User: The target is a toxin from Rhizobium, possibly one domain of it: MSYRLTRRAADNIREIYRRGTEIFGEAQAEAYHLHLEYVFELIADNPQISPERTEITPPARVHPAGSHLVIYRLKDNGDVIIIAVPNARADWQDNFG
The starting design is a 63-residue minibinder: GMSAEDIIDAFLKNNLDQFNFKVDLARDESQTIEVPVSKKAKGKESKRTRFERLMRAVFKEED

Predicted starting complex, target first:
């Protein structure tokens, strides 16, 4: 199987690429996204690599990727759903303006 | 510096009220974009191809 992205996660990934291109140029943005994709595949291959965080309801798992966090869930049927890819130091208000 | 766990703890502390995971996770799963895992095609797929597939999936074409 594969991993799935929520609309929120896809939006996060697009914004990371757009911002990275603006600040660092296309080559660096591509390199960063190759790393993100690597982490997504690592999670899909090893979905229990990060423990569940019970502070989140229902529990979700959180794994670092560069300056971002990957918030994901592993479903009982084995599906891996990436919920969000927030900046590790930004709060949600910065992400929405 | 802070450990990865400390960074995650701080992030969650600051953002839990805005994280609504309890509602709509089943609906969120029905509204997802699937991205194939390259391990089934390992050795045949370049980094460029994987990058392009991710970007194509997240940058849906507009008219």
């Amino acid at each position: 199987m594969s991993y799935r992205l929520t609309r929120r996660a896809a939006d996060n990934i697009r914004e990371i690429y757009r911002r990275g291109t603006e600040i660092f140029g296309e080559a660096q943005a591509e390199a960063y996204h190759l790393h993100l994709e690597y982490v997504f595949e690592l999670i899909a291959d090893n979905p229990q690599i990060s423990p569940e965080r019970t502070e989140i309801t229902p529990p979700a798992r959180v794994h670092p990727a560069g300056s971002h966090l990957v918030i994901y869930r592993l479903k009982d049927n084995g599906d891996v759903i990436i919920i969000a890819v927030p900046n590790a130091r930004a709060d949600w208000q910065d992400n929405f303006g | 510096g802070m450990s990865a766990e400390d960074i995650i703890d701080a992030f969650l502390k600051n953002n839990l009220d805005q994280f609504n995971f309890k509602v709509d996770l089943a609906r969120d799963e029905s509204q997802t974009i699937e991205v194939p895992v390259s391990k089934k095609a390992k050795g045949k797929e370049s980094k460029r191809t994987r990058f392009e597939r991710l970007m194509r999936a997240v940058f849906k074409e507009e008219d």
How does it sit on the target?

Reply: All the structures and binding outcomes here come from computer prediction, with nothing measured in a lab. The binder's first helix rests I8, F11 and L12 on a patch that includes target I56, V62, L69 and P86. Its strand pairs with the target's, joining the backbones of binder I33 and V35 to target L5 and Y3. Its third helix lays F51, L54, M55 and V58 along the target's helices, while binder R48, R50 and R53 meet glutamates there. This design is the first template, meaning the best so far, on which changes are made.

User: Assess whether L16H with K39R damages binding.

Reply: It doesn't; predicted binding is stable. Both lie in binder loops. H16 gives up the leucine's packing against target E55 and I56, while R39 reaches target M1, where the lysine only grazed target D45. The loss and gain may offset each other, and the template stays.

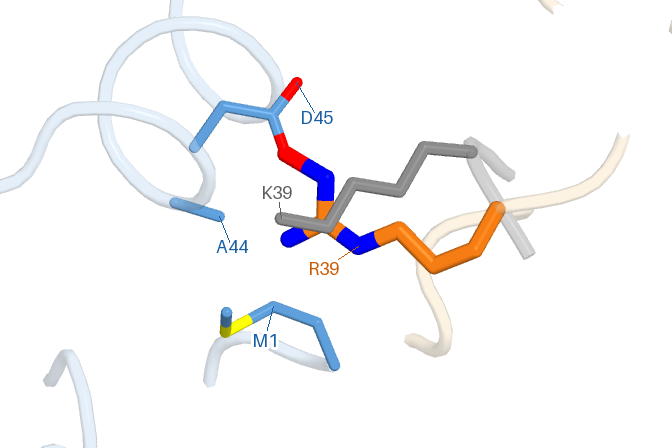
K39R near target M1, A44 and D45, with the old side chain gray, the new one orange and target residues blue. Dashes in these pictures mark polar contacts in a single prediction; the text goes by what most predictions agree on, which may be fewer bonds.

User: What is the net effect of L16A, V37P and F59M?

Reply: No net effect is predicted, so none is kept. Binder A16 only brushes target E55, loop residue P37 trades target Y3 for M1, and M59 in the third helix keeps target R14 but loses Y17. The bulk of binder L16 and F59 seems dispensable.

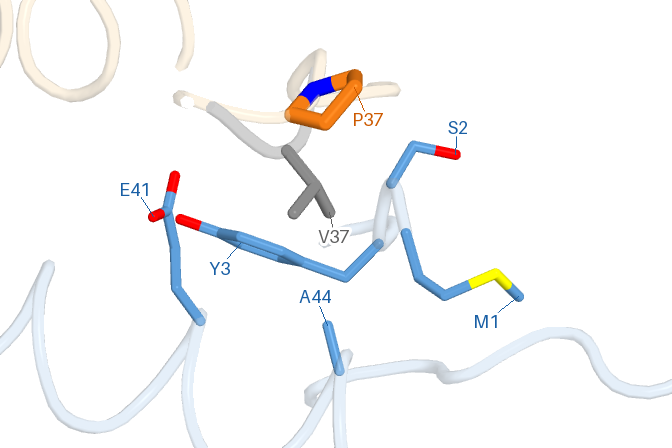
V37P beside target M1, S2, Y3 and E41.

User: Do T32G and I33F give the target a stronger partner?

Reply: No, an equivalent one in the prediction, and the template stands. At the start of the binder's strand, G32 loses the threonine's packing but has a backbone hydrogen bond with target R4. F33 preserves the strand pairing and adds contact with target L5 and A10. Pairing through the backbone probably leaves some freedom in the side chains.

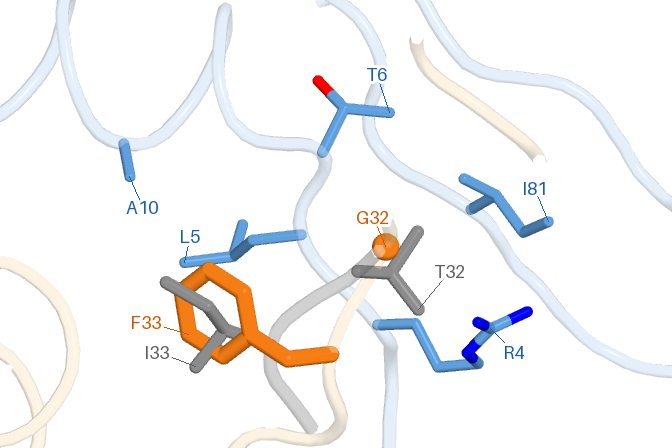
I33F and T32G with target R4, L5, T6 and A10.

User: Do I7M and N15Y improve recognition of the target?

Reply: No; modelled recognition is unaffected. In the first helix, the longer M7 settles against target A88. Y15 leaves target D91 to lie against R89 and A90, hydrogen bonding to the backbone of R89. These new contacts bring no clear benefit, and neither change is kept.

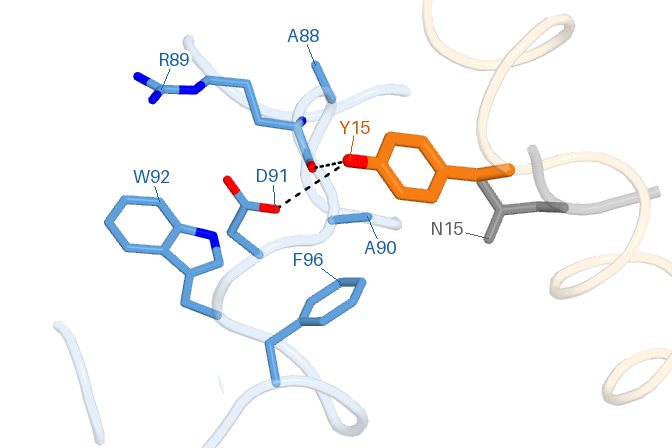
N15Y beside target R89, A90, D91 and W92.

User: Do E5R and E34K damage binding?

Reply: They don't; binding is expected to hold, with the template unchanged. Position 5 in the first helix has no lasting target contact either way. On the strand, K34 still touches target S2 but loses the glutamate's hydrogen bond to it and the salt bridge to target R4, suggesting that neither is essential.

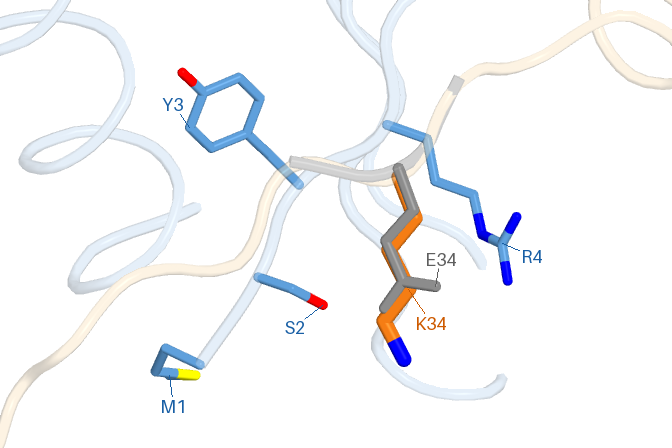
E34K opposite target S2, Y3 and R4.

User: What do L16P and F51T do to binding on balance?

Reply: There is no net predicted effect, and both are dropped. Loop residue P16 lets go of the target. In the third helix, T51 replaces aromatic packing against target Y17, E30, H33 and L34 with a backbone hydrogen bond to target E37. The contacts don't explain why losing that ring costs so little.

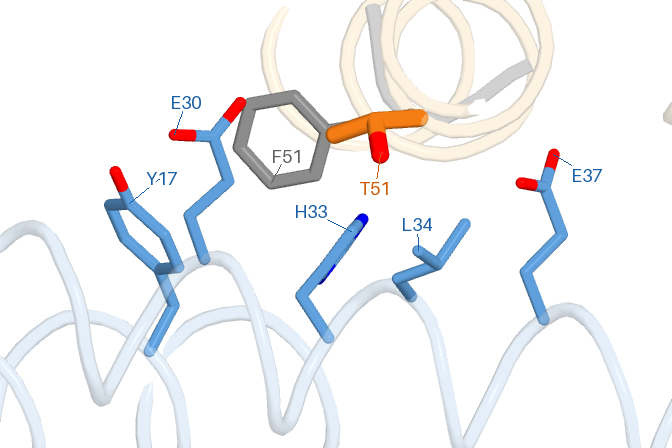
F51T among target Y17, E30, H33, L34 and E37.

User: Check whether F19P, S38P and K47D make a stronger partner than the template.

Reply: No, they make an equivalent one as computed, so the template remains. In the binder's loops, P19 loses target I71 and P38 only skims target E41. D47 in the third helix leans on target L34, as the lysine did. Elsewhere, binder F21 gains target W92 and binder L25 loses target P58, perhaps an even exchange.

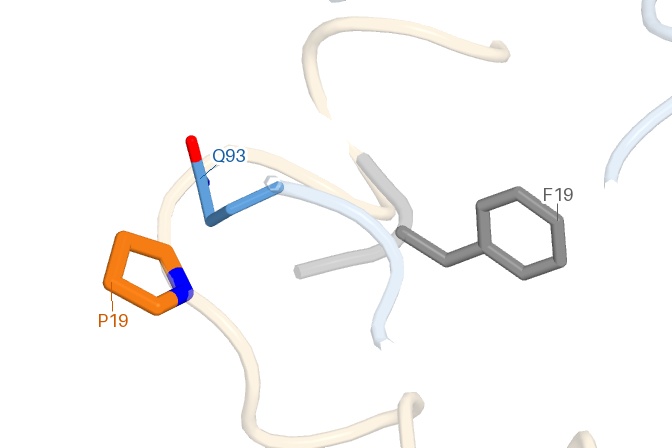
F19P near target Q93, with the old binder laid onto the new pose.

User: Do N15E, F21L and R53F confer better recognition?

Reply: No; predicted recognition is about the same, and none is adopted. Binder E15 shifts from target D91 to A90, while position 21 in the second helix has no steady contact before or after. Binder F53 in the third helix forfeits a salt bridge to target E41, which this design can apparently spare.

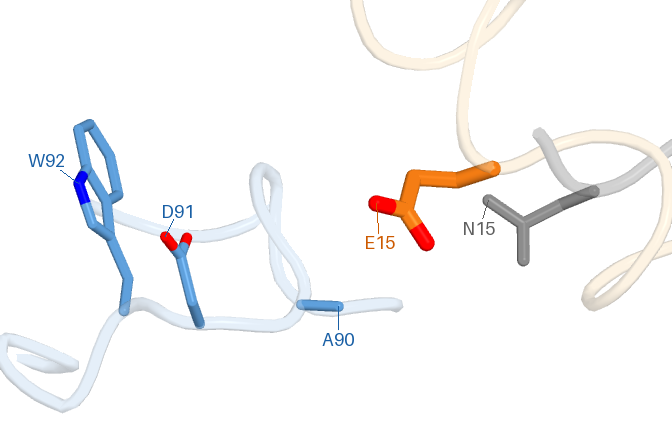
N15E beside target A90, D91 and W92.

User: Assess whether N14R, D28E and Q31R damage binding.

Reply: They don't; predicted binding improves, and this design becomes the template. Binder N14 in the first helix had no stable contact, but arginine reaches the backbone of target A88 with a hydrogen bond and lies against R89. Loop residue E28 keeps target T6 and adds a salt bridge to R8. Longer side chains plausibly help at both sites, whereas binder R31 brings a like charge close to target R7. No single change can take the credit.

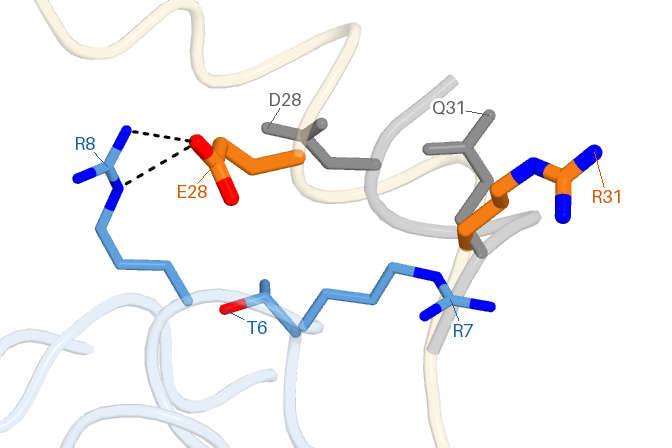
D28E and Q31R near target T6, R7 and R8.

User: What is the net effect of E61A and E62L on that template?

Reply: A net gain in predicted binding, and both carry forward. At the end of the third helix, E62 touched only target R14. L62 nestles among target R7, A10, D11 and R14, with a backbone hydrogen bond to R7. Position 61 makes only glancing contact before and after. Leucine may suit the nonpolar surface formed by alanine and the arginine stems, though the two changes are not separated.

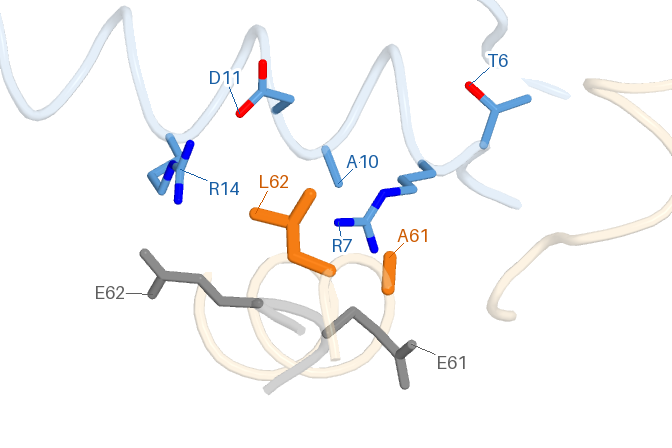
E62L and E61A against target R7, A10, D11 and R14.

User: Do F19P and K47D now give the target a stronger partner?

Reply: Yes, a stronger one by prediction, and both join the template. P19 surrenders packing against target I56, I71 and W92, while D47 stays on target L34. However, binder F21 gains target W92, binder D24 gains target R8, and binder R14 bonds to the backbone of target A90. Proline may shape the loop so that the second helix sits better. The same pair was neutral alongside S38P on the starting design, so its benefit seems to depend on context.

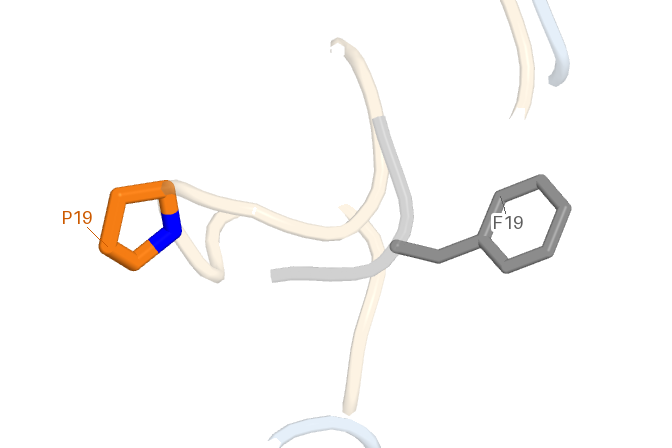
F19P with the old binder laid onto the new pose and no target residue close enough to draw.

User: Do R14D, N15Y and E34W improve recognition?

Reply: No, modelled recognition worsens greatly, and the template stays. Binder D14 loses the hydrogen bonds to target A88 and A90 and the salt bridge to D91, which it may now repel. Y15 loses the asparagine's hold on target W92. W34 keeps its bond to target S2 but cannot form a salt bridge with R4. Earlier designs tolerated N15Y and the loss of that bridge, which casts suspicion on R14D, although they used a different template.

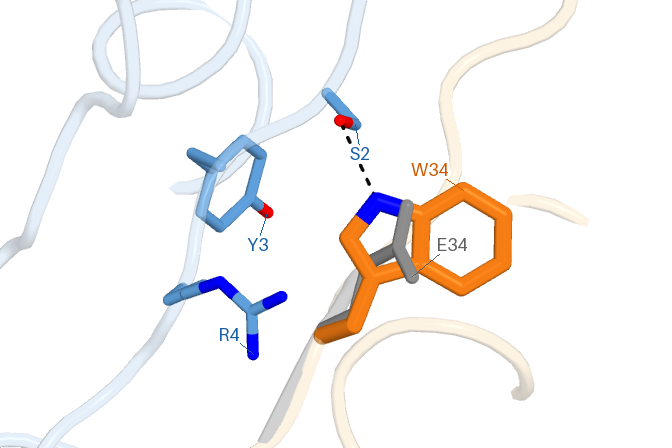
E34W opposite target S2, Y3 and R4.

User: Is binding damaged by N20E, D24T and E29N?

Reply: It isn't; computed binding is stable, and the template is unchanged. In the second helix, position 20 still only grazes target W92. T24 keeps packing against target R8 and W92 but loses the aspartate's salt bridge and hydrogen bond. Loop residue N29 loosens from target T6. New packing of binder L12 and L16 against target E55 and I56 may compensate.

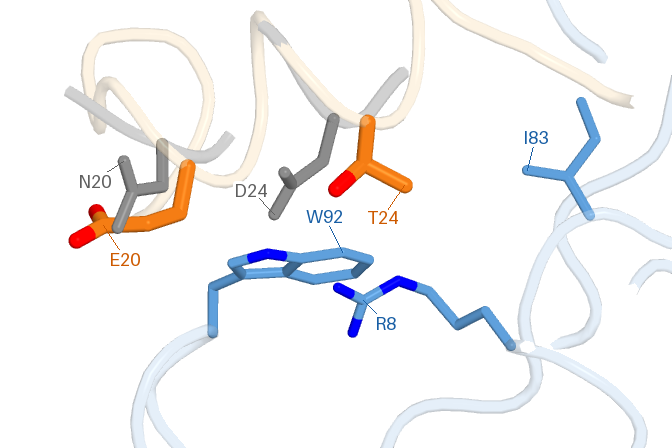
D24T and N20E with target R8, I83 and W92.

User: What is the net result of D24S, R31K and R50F?

Reply: A large net loss in predicted binding, so all are discarded. S24 has a hydrogen bond to target R8 in place of the salt bridge, and loop residue K31 stays at the margin. In the third helix, F50 still lies against target L34 and E37 but loses the hydrogen bond to the first and the salt bridge to the second. Removing charge pairs at both sites may be the cause, but their shares are unknown.

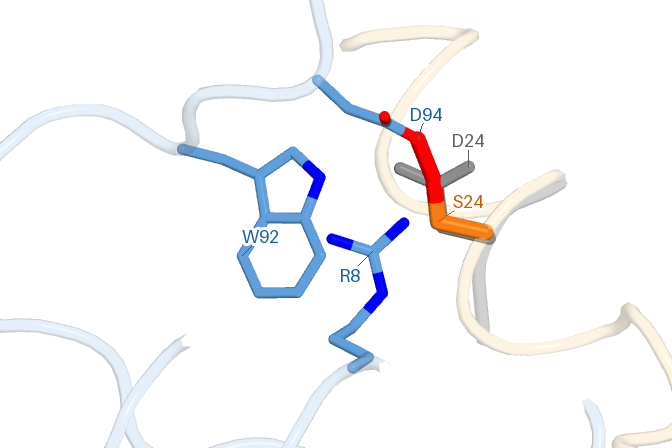
D24S among target R8, W92 and D94.

User: Do L12D, V35A and V58F make a stronger partner?

Reply: No, a far weaker one is predicted, and the template stands. This binder cannot be placed reliably, so only the old contacts offer clues. L12 in the first helix rested on target R53 and I56, V35 in the strand on target Y3 and L5, and V58 in the third helix on target A10, I13 and R14. Aspartate may bury a charge, alanine may leave a gap, and phenylalanine may crowd its site.

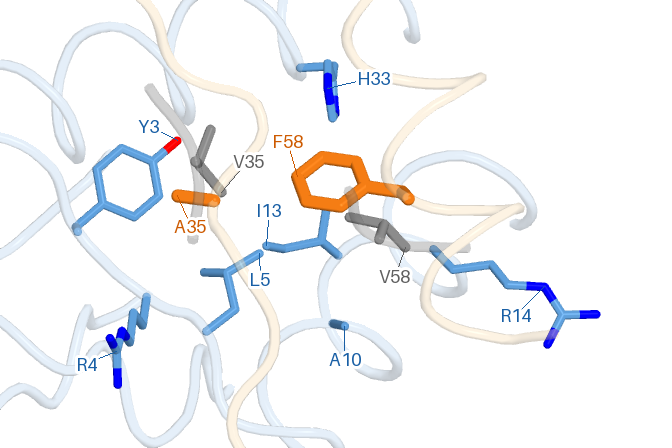
V58F and V35A with target Y3, L5, A10, I13 and R14.

User: Do D24T and E29N alone confer improved recognition?

Reply: No, predicted recognition worsens, and neither is kept. T24 again loses the salt bridge to target R8 and the hydrogen bond to W92. N29 leaves target T6, and binder F11 slips off target W92. The same pair was neutral with N20E, so that glutamate may make up for lost negative charge, though its faint contact doesn't show how.

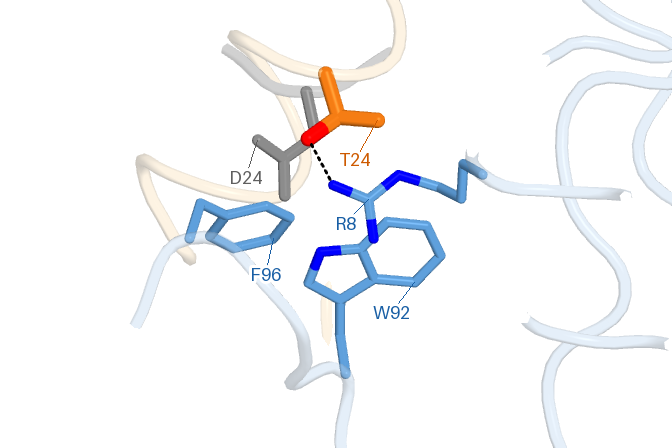
D24T beside target R8, W92 and F96.

User: Which design is best overall?

Reply: The template carrying N14R, F19P, D28E, Q31R, K47D, E61A and E62L, which is predicted to bind far better than the start and has a confidently modelled interface. Its sequence is: GMSAEDIIDAFLKRNLDQPNFKVDLAREESRTIEVPVSKKAKGKESDRTRFERLMRAVFKALD

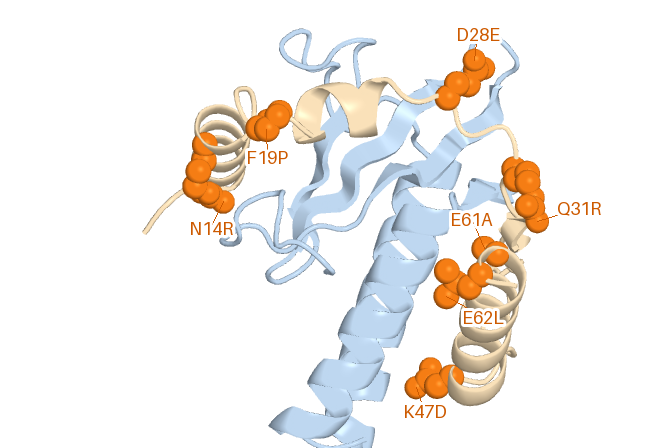
The whole final complex, with the target pale blue, the binder pale orange and side chains that differ from the start as orange spheres.

User: What does this target want from a binder?

Reply: The predictions favor nonpolar anchors across a broad interface. Binder I8, F11 and L12 cover the patch around target I56, V62 and L69. Binder I33 and V35 pair with the target's strand, and binder L54, M55, V58 and L62 follow its helices.

Around these anchors, they favor matched charges: arginine at binder 14 for the target loop from A88 to D91, aspartate at binder 24 for target R8 and W92, and arginine at binder 50 for target E37. Binder P19 with D47 helps only in the later setting, while positions 16, 33, 34 and 51 tolerate substitution in the starting design.

They disfavor stripping those matched charges, or combining a charge at binder 12 with a smaller side chain at 35 and a bulkier one at 58. Because the changes come in groups, each preference at a single position remains an inference.